User: The target is RNA polymerase subunit sigma-70 from Bacteroidota.

Target sequence: MEGCIRKESKAQETLYKAYFGYALSVALLYSNSRDEAVETVDDSFMKVFSEIARFNPAQSFKGWLRKIVINTAIDRIRRNSRNRLLQEELPDWIPNDTPGVESSLSAGEIAAMLGNLPHIHKTVFCLFDIEGYSHEEISKKLKIPESTSRVYLTRARKRMRELYEYNFNHKPGRS

Starting binder: MSLLERLAEEASEIAREVIEESEDEEEARERARVRVREMLESQGIEPDPKTGFALWFAQDKVISQ

Structure prediction before any mutation:
Amino acid sequence: MEGCIRKESKAQETLYKAYFGYALSVALLYSNSRDEAVETVDDSFMKVFSEIARFNPAQSFKGWLRKIVINTAIDRIRRNSRNRLLQEELPDWIPNDTPGVESSLSAGEIAAMLGNLPHIHKTVFCLFDIEGYSHEEISKKLKIPESTSRVYLTRARKRMRELYEYNFNHKPGRS
Amino acid sequence: MSLLERLAEEASEIAREVIEESEDEEEARERARVRVREMLESQGIEPDPKTGFALWFAQDKVISQ
């Protein structure tokens, strides 16, 4: 009995190590700190381990994992904030990862840019523009009206354009 | 040319086409998202955040003008 448990734990550790970086890069988009993102990843892997027997191996494992990470992040935000996600509070947090660490956008640079947005705005932006959810789907996930989702997206896009222009229009023809 | 640069060029071209086919900006954005997803799937590419944002910026530059 314990030998089977140990073998399962080693397989779980191997899977976690193989995909931790990917899962973290996704979780960072929906988190206000690296610590929150790591907690989301850990919670996500608990779900992965409980559900992997039902995973269809004909489907993308990364795609499946990504959806678990996103849903876990949203659940944690709603649970921990008790509707504070729906209040358009500007973050006081200033990201430590400034743009320009690499010549191309990294997950850390993207997370730093998103850190300049209210949490609800960046969440809608990532769900809509990055993941491709419809406003109807976002409305159901976040329990906000579709019209509110559209407003948040417009505000997020404007802010992201400003941040992108600052970081990349200073270096035209980035060779 | 890197894969990401090539995907960004394809995403920009998709954006130009959907603008011509769409009645307003929001319809264009919705069509663009669908076609980019189809393009990535056709090439067996599972997007990560870096790819997603690069393609978004490429399309937004075209659509928001």
């Amino acid at each position: 009995m314990e030998g089977c448990i140990r073998k399962e734990s080693k397989a779980q550790e191997t899977l976690y190590k193989a995909y931790f970086g990917y899962a973290l890069s996704v979780a960072l988009l929906y988190s206000n700190s690296r610590d929150e993102a790591v907690e989301t990843v850990d919670d996500s892997f608990m779900k992965v381990f409980s559900e992997i027997a039902r995973f269809n191996p004909a489907q993308s494992f990364k795609g499946w994992l990504r959806k678990i990470v996103i849903n876990t992040a949203i659940d944690r935000i709603r649970r921990n904030s008790r509707n504070r996600l729906l209040q358009e509070e500007l973050p006081d947090w200033i990201p430590n990862d400034t743009p320009g660490v690499e010549s191309s956008l990294s997950a850390g640079e993207i997370a730093a840019m998103l850190g300049n947005l209210p949490h609800i705005h960046k969440t809608v932006f990532c769900l809509f523009d990055i993941e491709g959810y419809s406003h109807e789907e976002i409305s159901k996930k976040l329990k906000i009206p579709e019209s509110t989702s559209r407003v948040y997206l417009t505000r997020a896009r404007k802010r992201m354009r400003e941040l992108y222009e600052y970081n990349f229009n200073h270096k035209p023809g980035r060779s | 040319m890197s894969l990401l640069e090539r995907l960004a060029e394809e995403a920009s071209e998709i954006a130009r086409e959907v603008i011509e086919e769409s009645e307003d900006e929001e319809e264009a954005r919705e069509r663009a998202r669908v076609r980019v997803r189809e393009m990535l799937e056709s090439q067996g590419i599972e997007p990560d955040p870096k790819t997603g944002f690069a393609l978004w910026f490429a399309q937004d530059k075209v659509i928001s003008q």

Every statement about binding here rests on computed structures and outcomes, with nothing measured.

In the first trial, does E26→D undermine what the starting binder is predicted to do well?

Advisor: No, it keeps pace in the predictions. This helix 2 acid trades a salt bridge with target R150 for one with R157, so either length apparently finds an arginine. The starting binder remains the template, the best design so far.

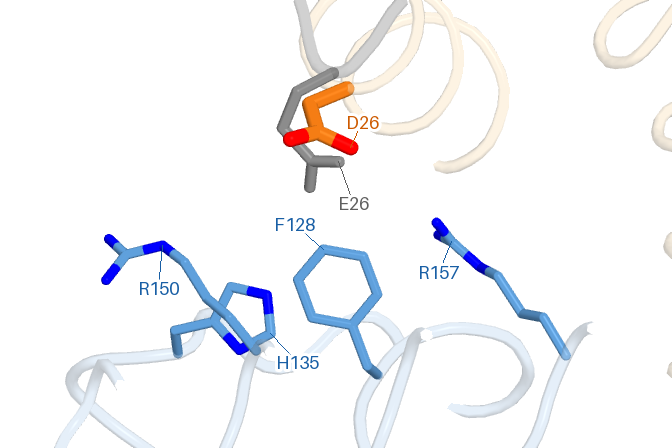
Binder E26→D near target R150 and R157, with the old side chain gray, the new one orange and target residues blue. The close-ups each come from a single predicted structure, whose polar contacts are dashed; the description keeps to bonds found in a majority of the models.

User: Does S64→T make the modelled association less stable?

Advisor: No, it is predicted to become more stable, and T64 enters the template. Both residues only graze target R161 from the end of helix 3, while binder E26 switches from R150 to R157. These contacts don't explain the gain.

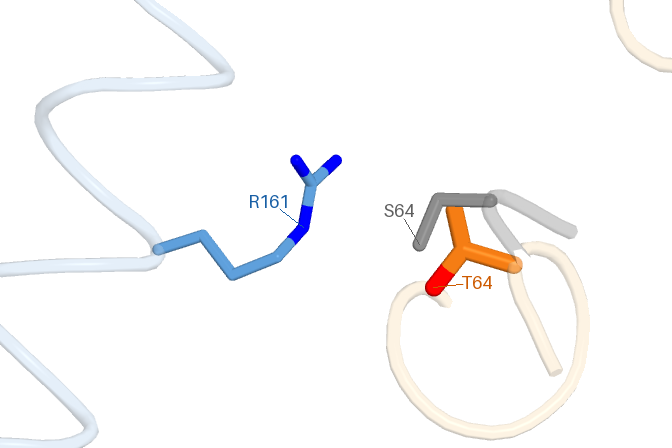
Binder S64→T beside target R161.

User: Is the R29→Y variant predicted to bind more strongly than the template?

Advisor: Yes, modelled binding is stronger, so Y29 is kept. The helix 2 arginine sits close to target R157 and R161, positive charge against positive charge. Tyrosine still rests against R157 but is neutral, which probably relieves repulsion.

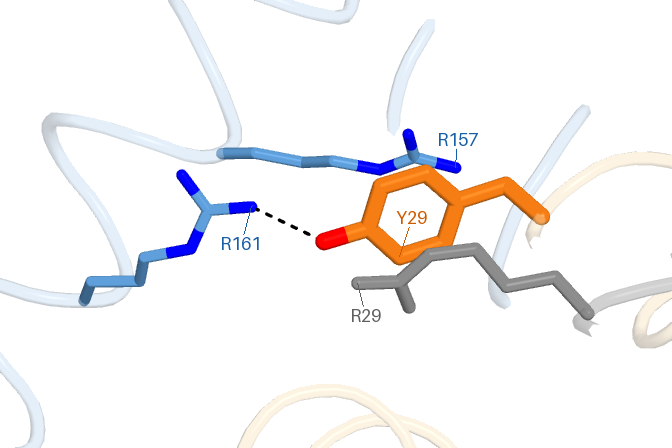
Binder R29→Y with target R157 and R161.

User: Which way does predicted affinity move with R33→H/K50→T/A54→N/K61→A?

Advisor: Upward, and all four join the template. The modelled pose shifts. Binder H33 lies against target E131 and G132, giving up the arginine's broader reach and hydrogen bond to the G132 backbone. On helix 3, T50 packs against target I110, whereas lysine hydrogen-bonds to S104. Unlike alanine, N54 engages target S104 and L105, hydrogen-bonding to the L105 backbone. Position 61 makes no lasting contact either way. No single substitution can take the credit.

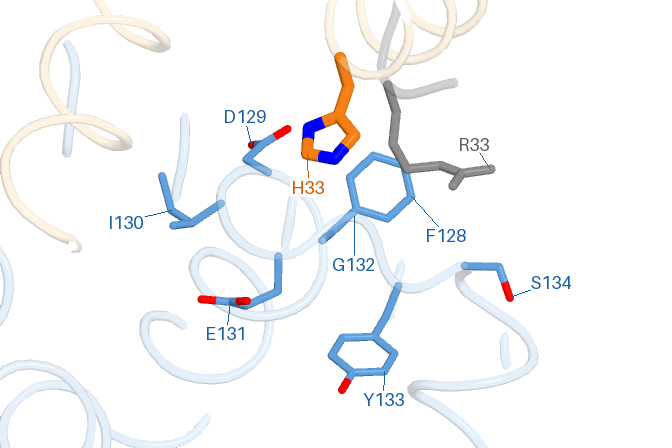
Binder R33→H beside the target stretch from F128 to S134.

User: Does F53→M leave predicted binding intact?

Advisor: Yes, it is essentially untouched, and the template keeps F53. This helix 3 ring fills a hydrophobic pocket of target L29, I110, L114, F125, I130 and M160. Methionine loses L29 and M160, but its long, flexible side chain seems to fill enough of the rest.

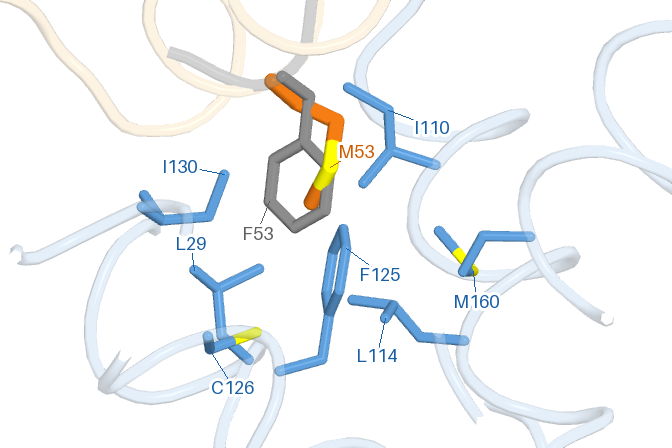
Binder F53→M among target L29, I110, L114, F125, I130 and M160.

User: Does L4→Q undermine the template's modelled hold on the target?

Advisor: Yes, predicted binding suffers, so L4 stays. The helix 1 leucine rests on target S104, which the more polar glutamine only brushes. Binder P47 also loses its backbone hydrogen bond to target R66.

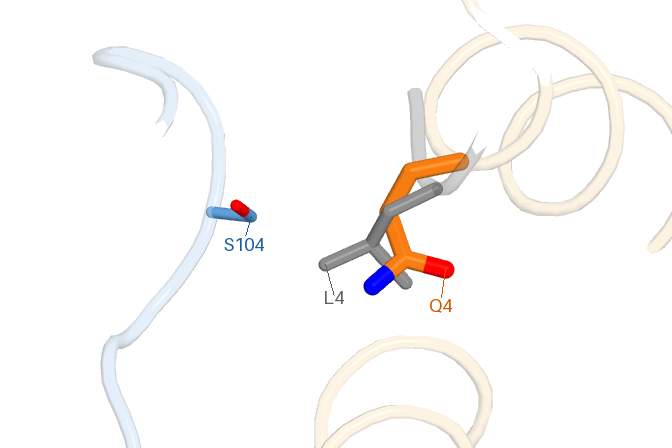
Binder L4→Q beside target S104.

User: Does L4→T/Y29→K/P49→S/F53→V make the predicted association less stable?

Advisor: Yes, far less stable in the model, and the set is dropped. Binder T4 loses target S104. K29 puts positive charge near target R161, where tyrosine makes a hydrogen bond. S49 keeps target L29 but loses the proline's contacts with S25 and V26, and the small V53 reaches only I110 and I130 in the pocket. Any of these could contribute.

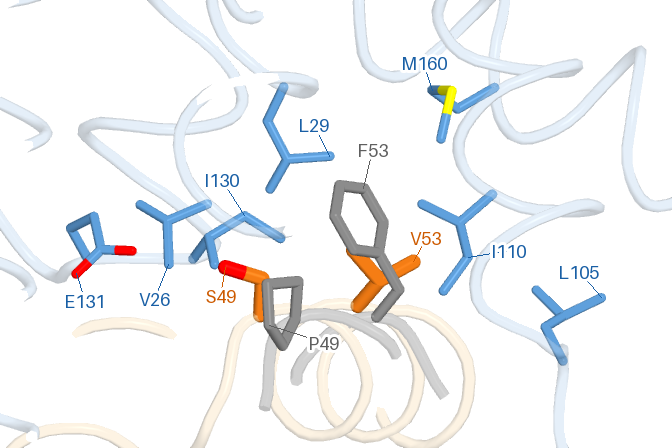
Binder F53→V/P49→S with target V26, L29, I110, I130 and M160.

User: Is E46→Q/T50→I/F57→H/D60→G predicted to be a stronger binder?

Advisor: No, it is modelled as much weaker, with a shifted pose, and the template stands. In the binder's loop, Q46 loses the hydrogen bond to target S60 and the contact with K62. I50 moves from target I110 to A107. H57 hydrogen-bonds to target Y164 but abandons L105, M113 and M160, and G60 cannot form the salt bridge with R161. Lost hydrophobic burial and charge pairing probably both matter.

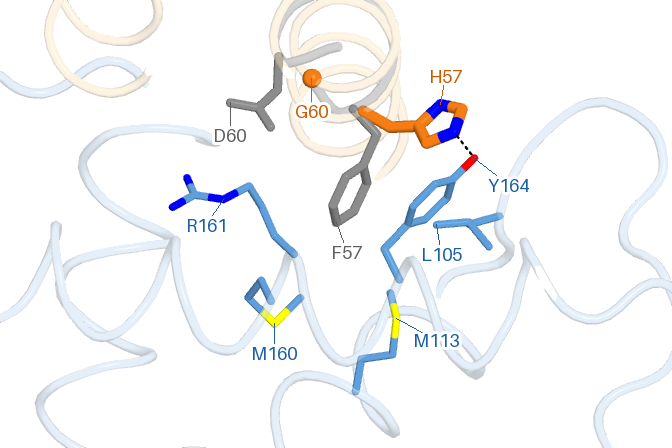
Binder F57→H/D60→G with target L105, M113, M160, R161 and Y164.

User: Which direction does computed affinity take with E26→V?

Advisor: Sharply downward in the prediction, so E26 stays. Valine loses the salt bridge to target R150 and the pose shifts. Binder E30 picks up R150, but L4 loses target S104, and E5 and Y29 lose hydrogen bonds to target S103 and R161. Since aspartate is tolerated, the negative charge seems to be what counts.

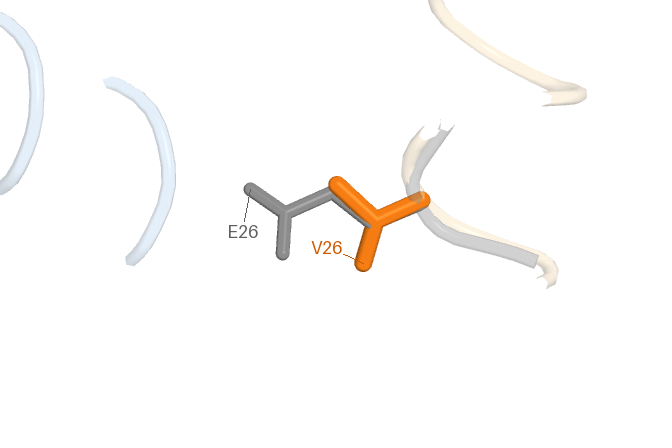
Binder E26→V, with the old binder overlaid on the new pose and no target residue near enough to draw.

User: Does E5→M leave modelled binding intact?

Advisor: No, it is predicted to impair it, and is discarded. The helix 1 glutamate hydrogen-bonds to target S103, while the nonpolar methionine finds no steady partner.

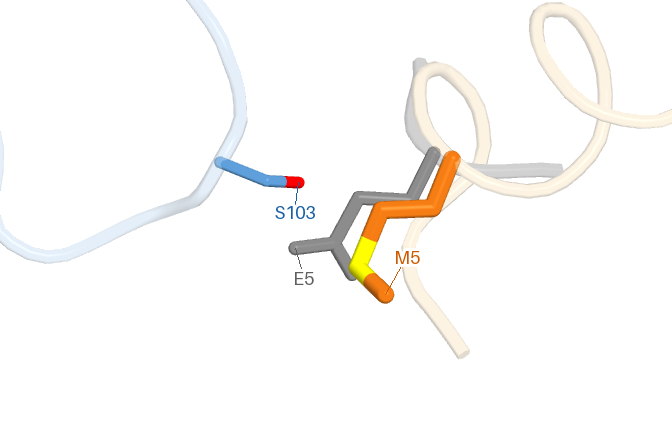
Binder E5→M near target S103.

User: Does L4→K undermine what the template achieves in the predictions?

Advisor: Yes, it badly undermines predicted binding and is not kept. Lysine loses target S104, and neighboring binder E5 loses its hydrogen bond to S103. Together with the glutamine result, this suggests that a nonpolar side chain helps seat helix 1.

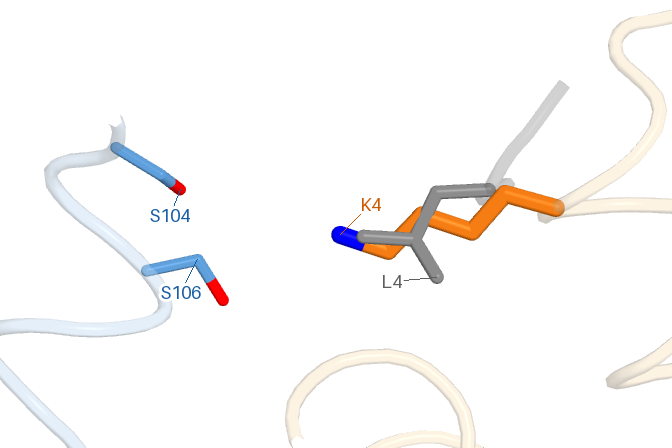
Binder L4→K near target S104 and S106.

User: Does N54→K make the computed association less stable?

Advisor: Yes, predicted stability falls, so N54 remains. Lysine keeps the packing and backbone hydrogen bond with target L105 but loses S104, and binder L4 and E5 let go of the same target loop. The compact asparagine may simply fit better.

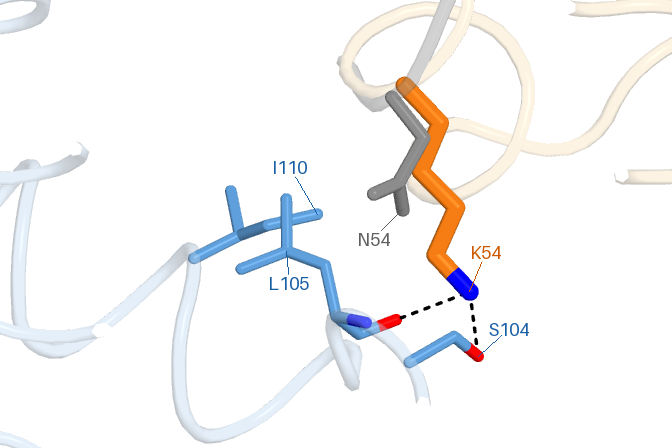
Binder N54→K with target S104, L105 and I110.

User: Is R37→K/E46→D/P49→K/T64→G expected to bind more strongly than the template?

Advisor: No, it is predicted to be far weaker and is set aside. No reliable pose emerges, so its contacts are unknown. In the template, E46 engages target S60 and K62, and P49 rests on target S25, V26 and L29, while R37 and T64 only skim the target. Disturbing the first two is a plausible but untested cause.

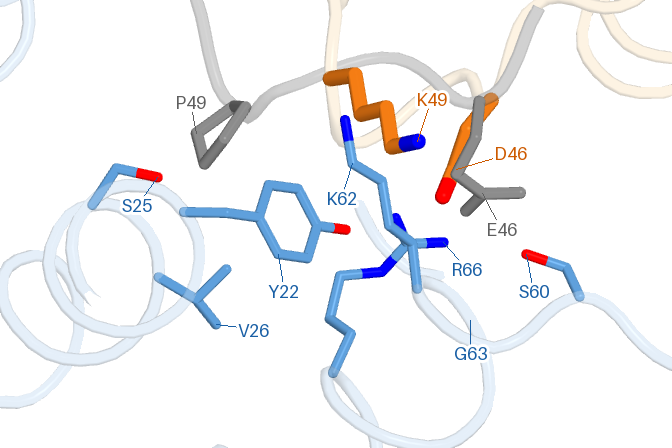
Binder P49→K/E46→D, overlaid on the earlier pose, with target S25, V26, S60, K62 and R66.

User: Which way does modelled affinity move with E5→Y?

Advisor: Downward in the prediction, so E5 stays. Tyrosine only grazes target S103, and its hydroxyl doesn't replace the glutamate's hydrogen bond. As with methionine, losing that bond is the likely cost.

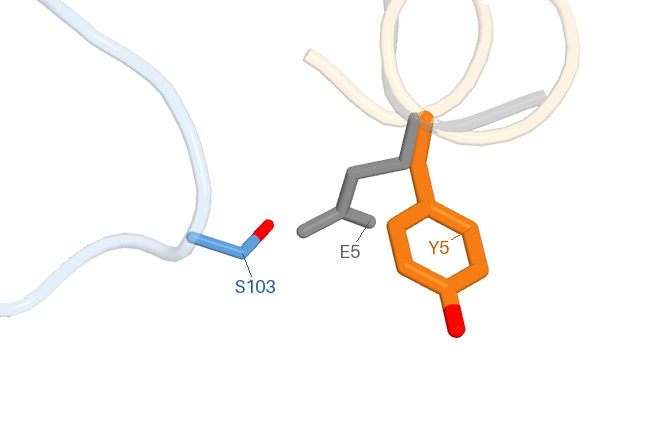
Binder E5→Y beside target S103.

User: Does R37→K/F53→I/W56→F/F57→L leave predicted binding intact?

Advisor: No, it impairs modelled binding severely, and the template is unchanged. Binder K37 loses a faint contact with target E131. I53 loses target L29, L114 and F125. F56 packs much as tryptophan does but lacks the ring NH that hydrogen-bonds to target D129, and L57 retains only Y164. Shrinking these aromatics together probably leaves the hydrophobic surface underfilled.

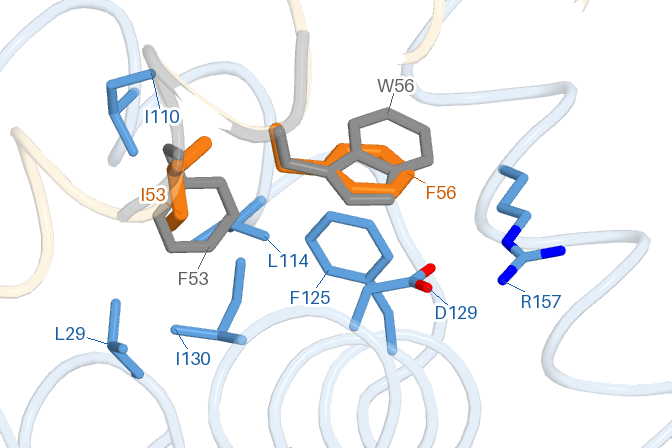
Binder F53→I/W56→F with target L29, I110, L114, F125, D129, I130 and R157.

User: Does G52→M undermine the template's predicted strengths?

Advisor: No, it builds on them in the model, and M52 is kept. Glycine hardly reaches target I130, whereas methionine packs against it, likely burying more nonpolar surface and steadying helix 3. Binder H33 also gains I130 and D48 hydrogen-bonds to target Y22, though P47 loses its backbone bond to R66.

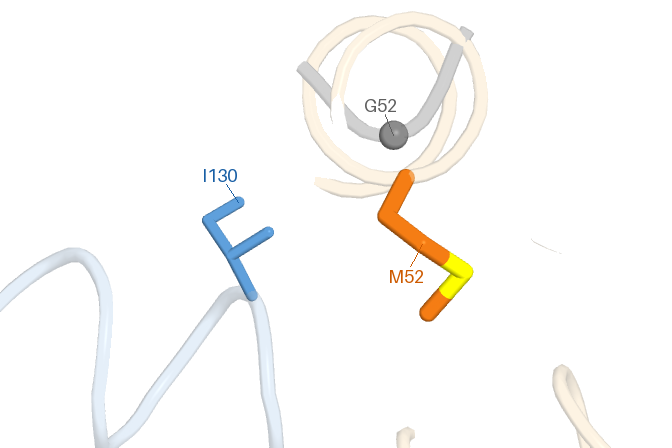
Binder G52→M beside target I130.

User: Which design is best overall, and what does this target want?

Advisor: The best carries R29→Y/R33→H/K50→T/G52→M/A54→N/K61→A/S64→T. It is predicted to bind far better than the starting binder, with a confidently modelled interface.

Final binder: MSLLERLAEEASEIAREVIEESEDEEEAYERAHVRVREMLESQGIEPDPTTMFNLWFAQDAVITQ

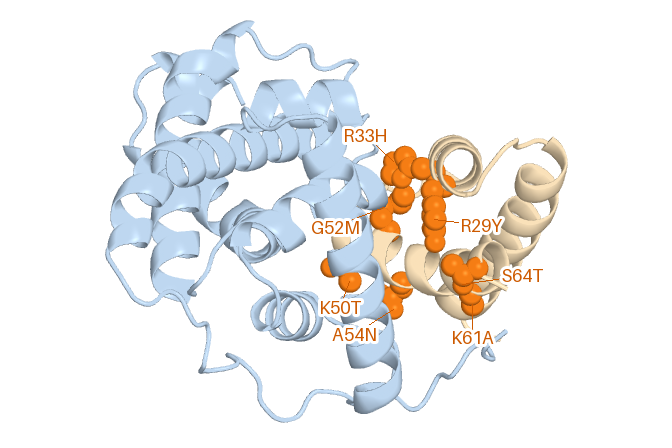
The whole final complex, with the target pale blue, the binder pale orange and side chains that differ from the start as orange spheres.

The predictions favor large hydrophobic side chains on binder helix 3: phenylalanine or methionine at 53 in the pocket around target I110, L114 and F125, W56 hydrogen-bonded to target D129, F57 against target L105, M113, M160 and Y164, and M52 on target I130. The evidence for W56 and F57 comes from contacts and grouped substitutions only.

Facing target R150, R157 and R161, they favor an acid at binder 26 and neutral tyrosine at 29. Binder D60, E46 and P49 also look worth keeping, though none is tested alone. Along the target's S103–L105 loop, they favor binder L4, N54 and E5, although the E5 hydrogen bond is not seen in the final model.

They argue against positive charge at binder 4, 29 or 54, removing the acid at 5 or 26, and shrinking the helix 3 aromatics together.